Our target was the eukaryotic large ribosomal subunit protein uL14A.

Target sequence: MSGNGAQGTKFRISLGLPVGAIMNCADNSGARNLYIIAVKGSGSRLNRLPAASLGDMVMATVKKGKPELRKKVMPAIVVRQAKSWRRRDGVFLYFEDNAGVIANPKGEMKGSAITGPVGKECADLWPRVASNSGVVV

Starting binder: DEIDDAEEIQERIDEVIEILEKYMKRSKEISRSRRRFYRSFKLQYNNLKAMFKDKDADDDLQRFLLEYLRFVYKIMRKLLRFLRRIIRRIRRR

The predicted pose of the binder on its target:
């Protein structure tokens, strides 16, 4: 289905990560966590806080990790979300944590490996994340 | 007409914020949730603005950041239009 439509088509997922949220860094870049400073959407209601979900790219900073990473704003891709969401077959899923990986705007990861599972919705959107993933659920 | 210059879009956002700040200070009719919504986007804007000031980002990152600024601008304008409509309706009574 997603391979037959416009590039990057994403099924709607419950928004689990607002601006200001901290998520684990699941890659081997040297960052331990990621603080979300900005999210983007195509449209939102005026009374709804901006937030990201599994498979979204966000702007983030590193609060814990290597010193050379901590003072930079970098794109990151959400690979796990703790807030449950519904798939097209009606199954509800959730992860134990919120996690992301550092990437460039093209979706190429800074790290070479991902610790823990990656949600299929993310892997379907980001080929480089998928190729560095050990487990996709 | 998309704005493709970071300094221009920042000027436009600053103009909208100036007006929105007056509404937030003067109008009792604006709900707590609407104020939280505004503050959340103002925080996002301030984070993005600091980034353009502090570093020479490469072209790809600058273009990516501009998309986020455009989104903030779109939402801030939407909020301004909404508040103008509501305030005008209240004052008609």
């Amino acid at each position: 289905m997603s391979g037959n439509g416009a590039q990057g088509t994403k099924f709607r997922i419950s928004l689990g990560l607002p601006v200001g949220a901290i998520m684990n860094c699941a890659d081997n870049s040297g960052a331990r966590n990621l603080y979300i400073i900005a999210v983007k959407g195509s449209g939102s209601r005026l009374n709804r806080l901006p937030a990201a979900s599994l498979g979204d790219m966000v702007m983030a900073t590193v609060k814990k990790g290597k010193p050379e990473l901590r003072k930079k704003v970098m794109p990151a891709i959400v690979v796990r979300q703790a807030k449950s969401w519904r798939r097209r077959d009606g199954v509800f899923l959730y992860f134990e944590d919120n996690a992301g990986v550092i990437a460039n705007p093209k979706g190429e990861m800074k790290g070479s490996a991902i610790t823990g599972p990656v949600g299929k919705e993310c892997a379907d959107l980001w080929p480089r994340v998928a190729s560095n993933s050990g487990v996709v659920v | 007409d998309e704005i493709d210059d970071a300094e221009e879009i920042q000027e436009r956002i600053d103009e909208v914020i100036e007006i929105l700040e007056k509404y937030m200070k003067r109008s009792k009719e604006i709900s707590r949730s609407r104020r939280r919504f505004y503050r959340s986007f103002k925080l996002q804007y301030n984070n993005l603005k600091a980034m353009f000031k502090d570093k020479d980002a490469d072209d790809d990152l600058q273009r990516f950041l501009l998309e986020y600024l455009r989104f903030v601008y779109k939402i801030m304008r939407k909020l301004l239009r909404f508040l103008r409509r509501i305030i005008r309706r209240i004052r008609r009574r």

Every structure and outcome here was predicted by computer, and none was checked by experiment.

## Trial 1: position 37

We began with F37->V in the binder's second helix, where the phenylalanine lay along the target's loop from R45 to R48. There was reason to expect binding neither stronger nor weaker, so the start remained the working design. Valine lost the target's R45 but held L46, N47 and R48, suggesting that a small hydrophobic group could cover most of this patch.

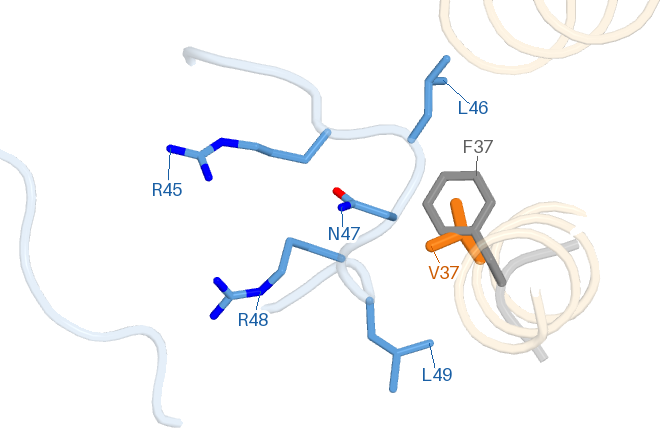
F37->V beside target R45 to L49, with the old side chain gray, the new one orange and the target's residues blue. These views use one predicted model apiece and draw its polar contacts as dashes; the description keeps to bonds found in a majority of the models.

## Trial 2: positions 47, 60 and 68

Next came N47->F, D60->R and Y68->D. The binder's N47 had hydrogen-bonded to the backbone of target I37. In the third helix, D60 formed a salt bridge with target K106, while Y68 covered target A38, V39, K40 and M59 and bonded to the M57 backbone.

Following these changes, the complex was predicted to be far less stable, and we dropped them. No reliable placement emerged. A lost hydrogen bond, a reversed charge and a carboxylate on a largely nonpolar surface were all plausible culprits.

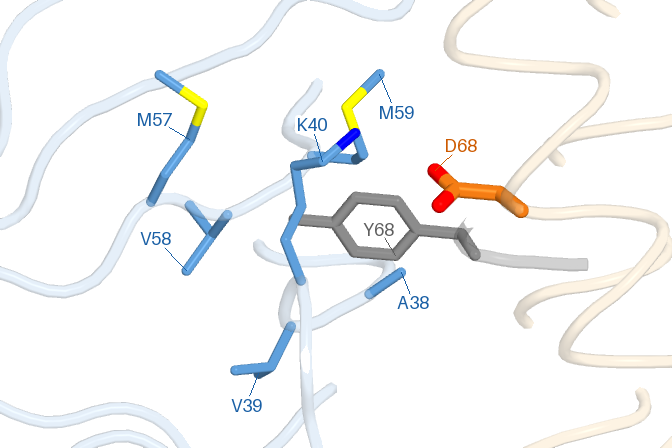
Y68->D with target A38 to K40 and M57 to M59.

## Trial 3: positions 40, 48 and 64

This trial combined S40->D, L48->R and F64->Y. The binder's S40 grazed target L49 and P50, L48 rested against target A38, and F64 sat among target M57, M59, P75 and P105.

The variant was expected to bind more weakly than the working design and was set aside. Its position on the target was uncertain, but each change brought a charge or hydroxyl toward nonpolar residues, where shedding water was probably costly.

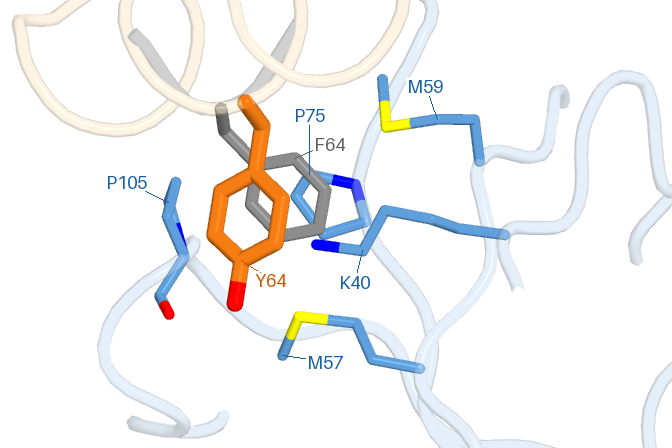
F64->Y near target M57, M59, P75 and P105, with the variant laid onto the earlier design's pose.

## Trial 4: positions 33, 34 and 41

Here the changes were S33->Q, R34->H and F41->Y. The binder's S33 had no steady partner, R34 brushed target L46 and N47, and F41 leaned on target P50.

Our model suggested enhanced recognition, and this became the working design. Q33 reached target N47, H34 skimmed L46, and Y41 kept a ring against P50. The binder's R36 also met target L49. Glutamine's longer reach may have helped, though no change was tested alone.

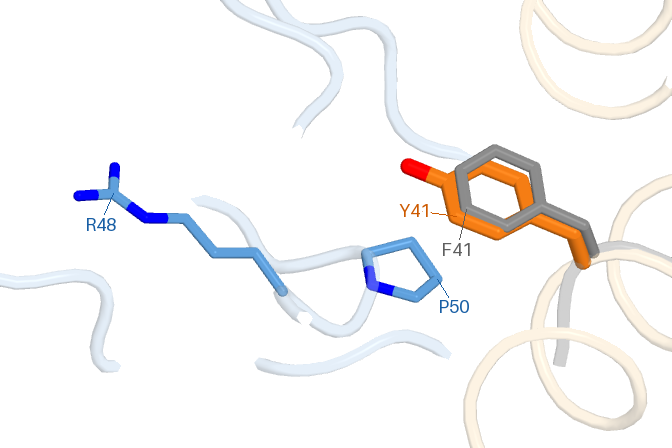
F41->Y beside target R48 and P50.

## Trial 5: position 78

We then tried K78->R in the third helix, where lysine touched target L46 and hydrogen-bonded to the S44 backbone. The predicted effect on binding was neutral, so lysine stayed. Arginine bonded to the backbone of target G43 as well as S44 but left L46, perhaps an even trade.

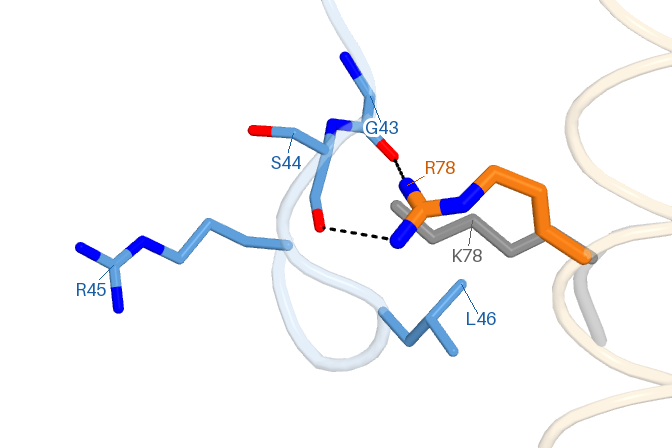
K78->R along target G43 to L46.

## Trial 6: positions 44, 68 and 78

The next set was Q44->F, Y68->W and K78->F. The binder's Q44 touched target A38 and bonded to the V39 backbone. Y68 covered that same strand and bonded to target M57, while K78 engaged target S44 and L46.

There was reason to expect far weaker binding, and we kept none of them. The model could not settle on a complex. Large rings may have crowded the interface while also disrupting its hydrogen bonds to the target's backbone.

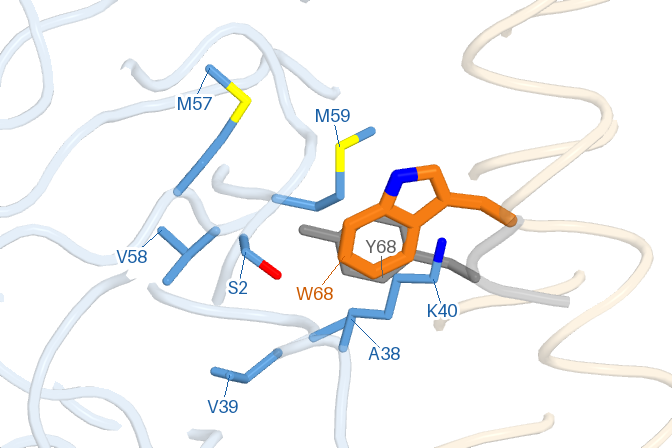
Y68->W with target A38 to K40 and M57 to M59.

## Trial 7: positions 44, 71 and 79

Now came Q44->R, F71->Y and L79->I. The binder's Q44 lay at target A38 and V39, F71 against target K40 and G41, and L79 against target L46.

Following these changes, the modelled complex was far less stable, and the working design stood. With no trustworthy arrangement to inspect, we could only speculate that arginine was too long and charged for the spot, although either companion change could have contributed.

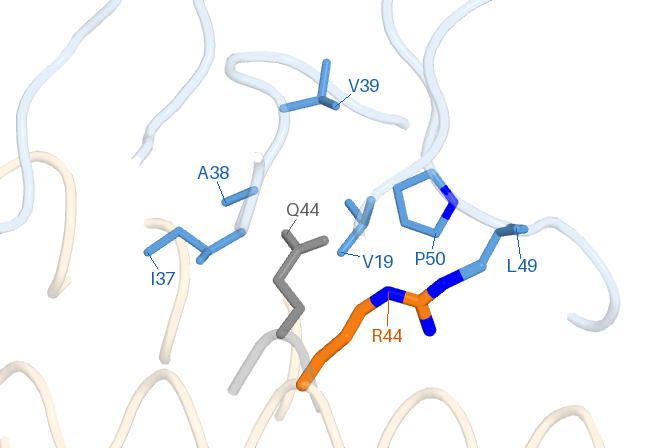
Q44->R among target V19, I37 to V39, L49 and P50.

## Trial 8: positions 33, 37 and 44

We moved to Q33->N, F37->I and Q44->M. The binder's Q33 touched target N47, F37 spanned target R45 to R48, and Q44 bonded to the backbone of target V39.

Predicted binding was on par with the working design, which we retained. N33 scarcely reached target N47, I37 held N47 and R48, and M44 lay against A38 and V39 without the hydrogen bond. That bond therefore seemed dispensable when a flexible, uncharged side chain filled the space.

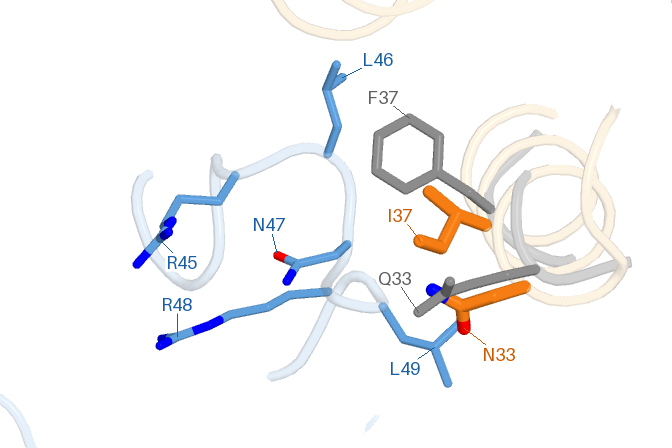
F37->I and Q33->N beside target R45 to L49.

## Trial 9: positions 40, 68 and 78

This trial brought S40->A, Y68->L and K78->H. The binder's S40 touched target P50, Y68 bridged target A38 to K40, M57 and M59, and K78 engaged target S44 and L46.

Our model suggested that recognition was essentially unaffected, so nothing was carried forward. A40 and H78 preserved their predecessors' contacts, while L68 kept only target K40 and M59. The binder's M51 and L61 now also reached target M59, possibly compensating.

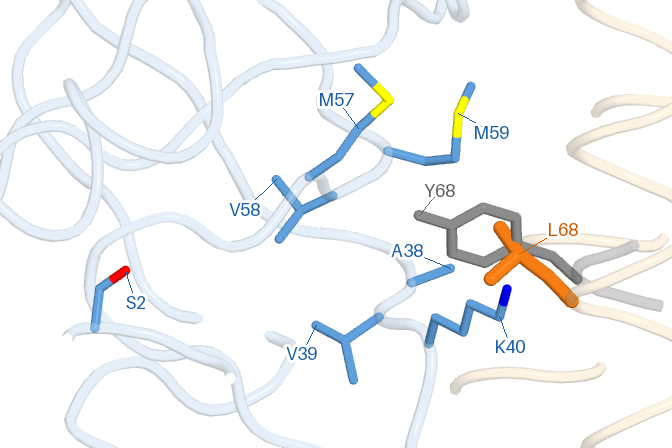
Y68->L with target A38 to K40 and M57 to M59.

## Trial 10: position 37

We returned to F37->V, now alongside Q33, H34 and Y41. The phenylalanine still lay along target R45 to R48.

The computed effect was favorable for binding, and valine joined the working design. It touched target L46 through L49, and the binder's Q33 gained a hydrogen bond to the target's N47 backbone, although K78 lost its bond to the S44 backbone. Perhaps the smaller residue let the loop settle against Q33, which had been serine in trial 1.

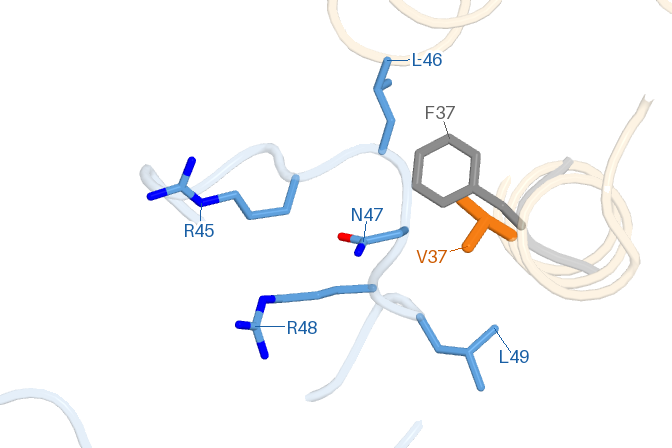
F37->V beside target R45 to L49.

## Trial 11: positions 36, 37 and 61

Next were R36->F, V37->W and L61->Y. The binder's R36 touched target L49, V37 fitted along target L46 to L49, and L61 met target P75.

There was reason to expect much weaker binding, and we discarded the set. Yet F36 kept target L49, W37 hydrogen-bonded to the L46 and R48 backbone, and Y61 added M59 and a bond to the V73 backbone. These contacts did not explain the decline, a reminder that extra hydrogen bonds need not mean a better design.

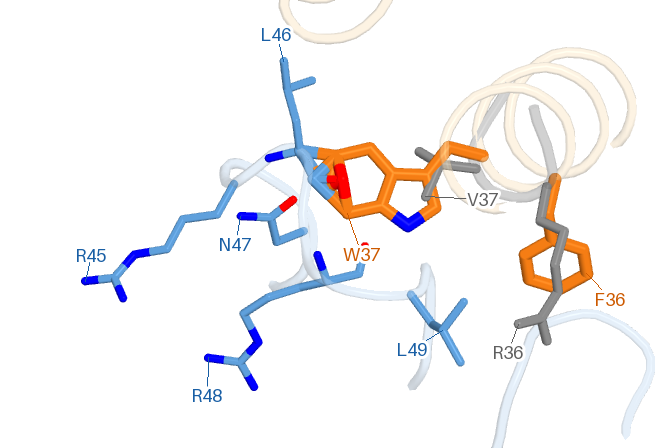
V37->W and R36->F beside target R45 to L49.

## Trial 12: position 64

We tried F64->L alone, where the ring touched target N4, M57, M59, P75 and P105. Following this change, the complex was predicted to be more stable, and we adopted it.

Leucine kept target M59, P75 and P105. Nearby, the binder's D60 met target P105 and regained its salt bridge with K106, while K78 lost a hydrogen bond to target S44. A compact hydrophobic residue may have let this end of the helix seat better.

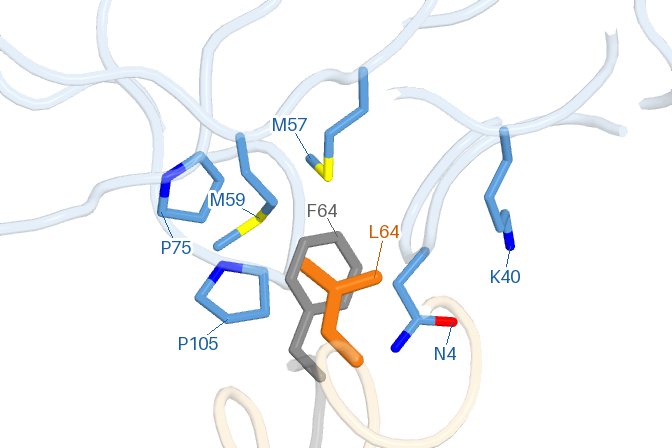
F64->L among target M57, M59, P75 and P105.

## Trial 13: position 78

We revisited K78->R, with lysine now only grazing target S44 and L46. The variant was expected to bind about as well as the working design, so lysine remained. Arginine bonded to the target's S44 backbone and touched L46, but as in trial 5, such contacts seemed to count for little.

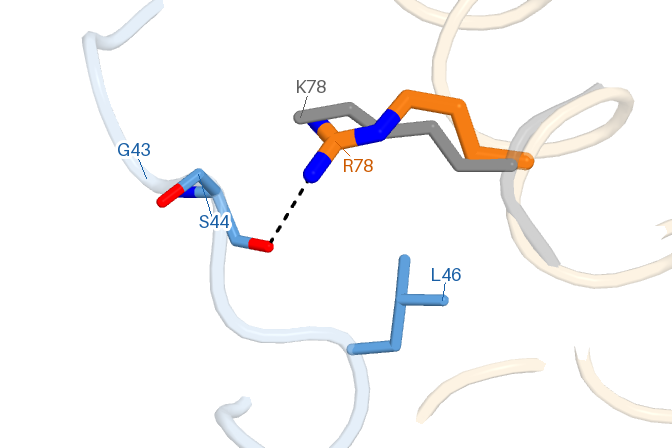
K78->R beside target G43, S44 and L46.

## Trial 14: positions 47, 68 and 79

Then came N47->Q, Y68->H and L79->F. The binder's N47 bonded to the backbone of target I37, Y68 still covered target A38 to K40, M57 and M59, and L79 brushed target L46.

Our model suggested severely hindered recognition, and we left these behind. No dependable bound structure resulted. Glutamine may have overshot asparagine's hydrogen bond, or histidine may have been too polar for the patch.

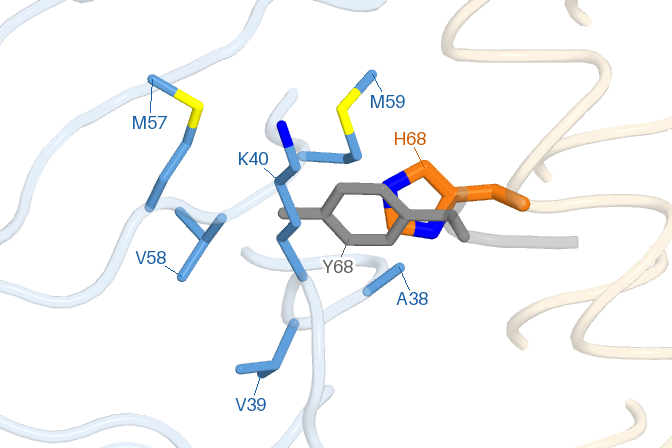
Y68->H with target A38 to K40 and M57 to M59.

## Trial 15: position 68

Here Y68->M stood alone, replacing the ring that covered target A38, V39, K40 and M59 and whose hydroxyl bonded to the M57 backbone. The predicted effect was neutral, and tyrosine stayed. Methionine covered the same surface without the hydrogen bond, while the binder's M51 reached target M59. Well-fitted nonpolar contact apparently sufficed.

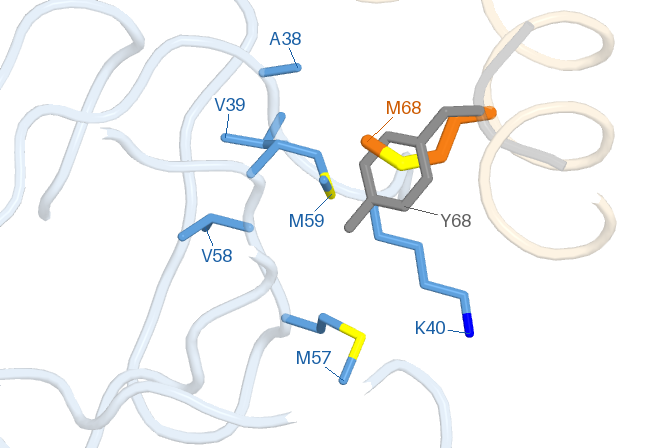
Y68->M with target A38 to K40 and M57 to M59.

## Trial 16: positions 61, 68 and 82

This trial joined L61->M, Y68->M and F82->H. The binder's L61 touched target P75 and P105, Y68 held its usual patch around target A38 and M59, and F82 rested on target L46.

There was reason to expect stronger binding, and this became the working design. M61 added target M59, M68 behaved as before, and H82 stayed on L46. Since Y68->M alone had been neutral, the gain probably involved the other changes, perhaps through closer packing around target M59.

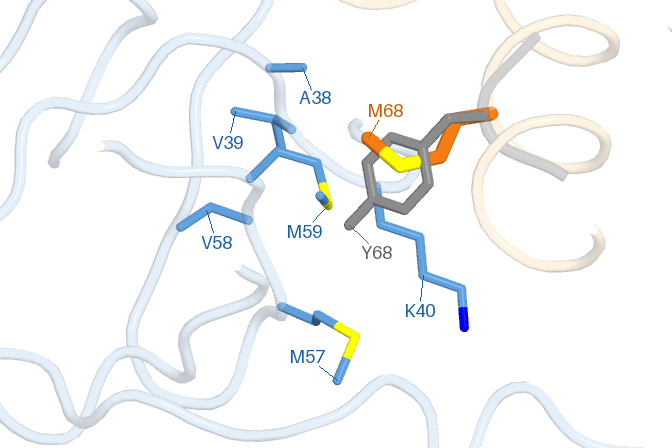
Y68->M with target A38 to K40 and M57 to M59.

## What this target wanted

The design from trial 16 was the best overall, with a confidently modelled interface and predicted binding far better than the start. It carried S33->Q, R34->H, F37->V, F41->Y, L61->M, F64->L, Y68->M and F82->H.

Final binder: DEIDDAEEIQERIDEVIEILEKYMKRSKEISRQHRRVYRSYKLQYNNLKAMFKDKDADDDMQRLLLEMLRFVYKIMRKLLRHLRRIIRRIRRR

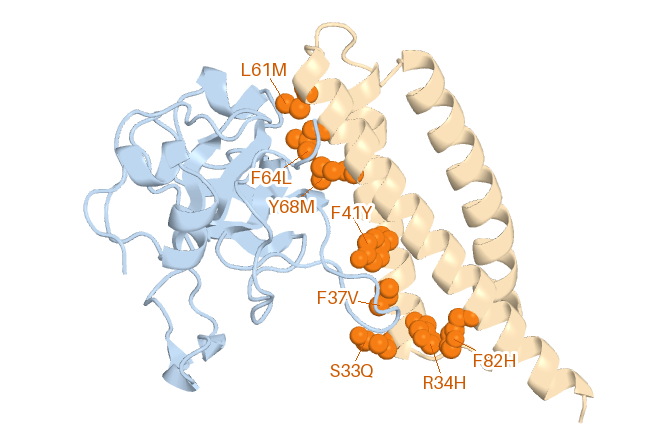
The final complex, with the target pale blue, the binder pale orange and side chains that differ from the start as orange spheres.

The predictions favored aliphatic side chains over the target's A38, M57, M59, V73, P75 and P105: leucine at binder positions 48 and 64, and methionine at 51, 61 and 68, though tyrosine also served at 68. Along the target's L46 to P50 loop, they favored a small hydrophobic residue at binder position 37, glutamine at 33 and a ring at 41.

The polar anchors that persisted were the binder's N47 and Q44, bonded to the backbone of target I37 and V39, and its D60 and E67, paired with target K106 and K40. Binder position 44 also accepted methionine, and 78 accepted lysine, arginine or histidine.

The predictions disfavored designs that put charge against the nonpolar patches, reversed the binder's D60, replaced its N47, or added bulk through tryptophan at 37 or 68 or phenylalanine at 44. Those changes all came in combinations, so each remained a suspect rather than a proven cause.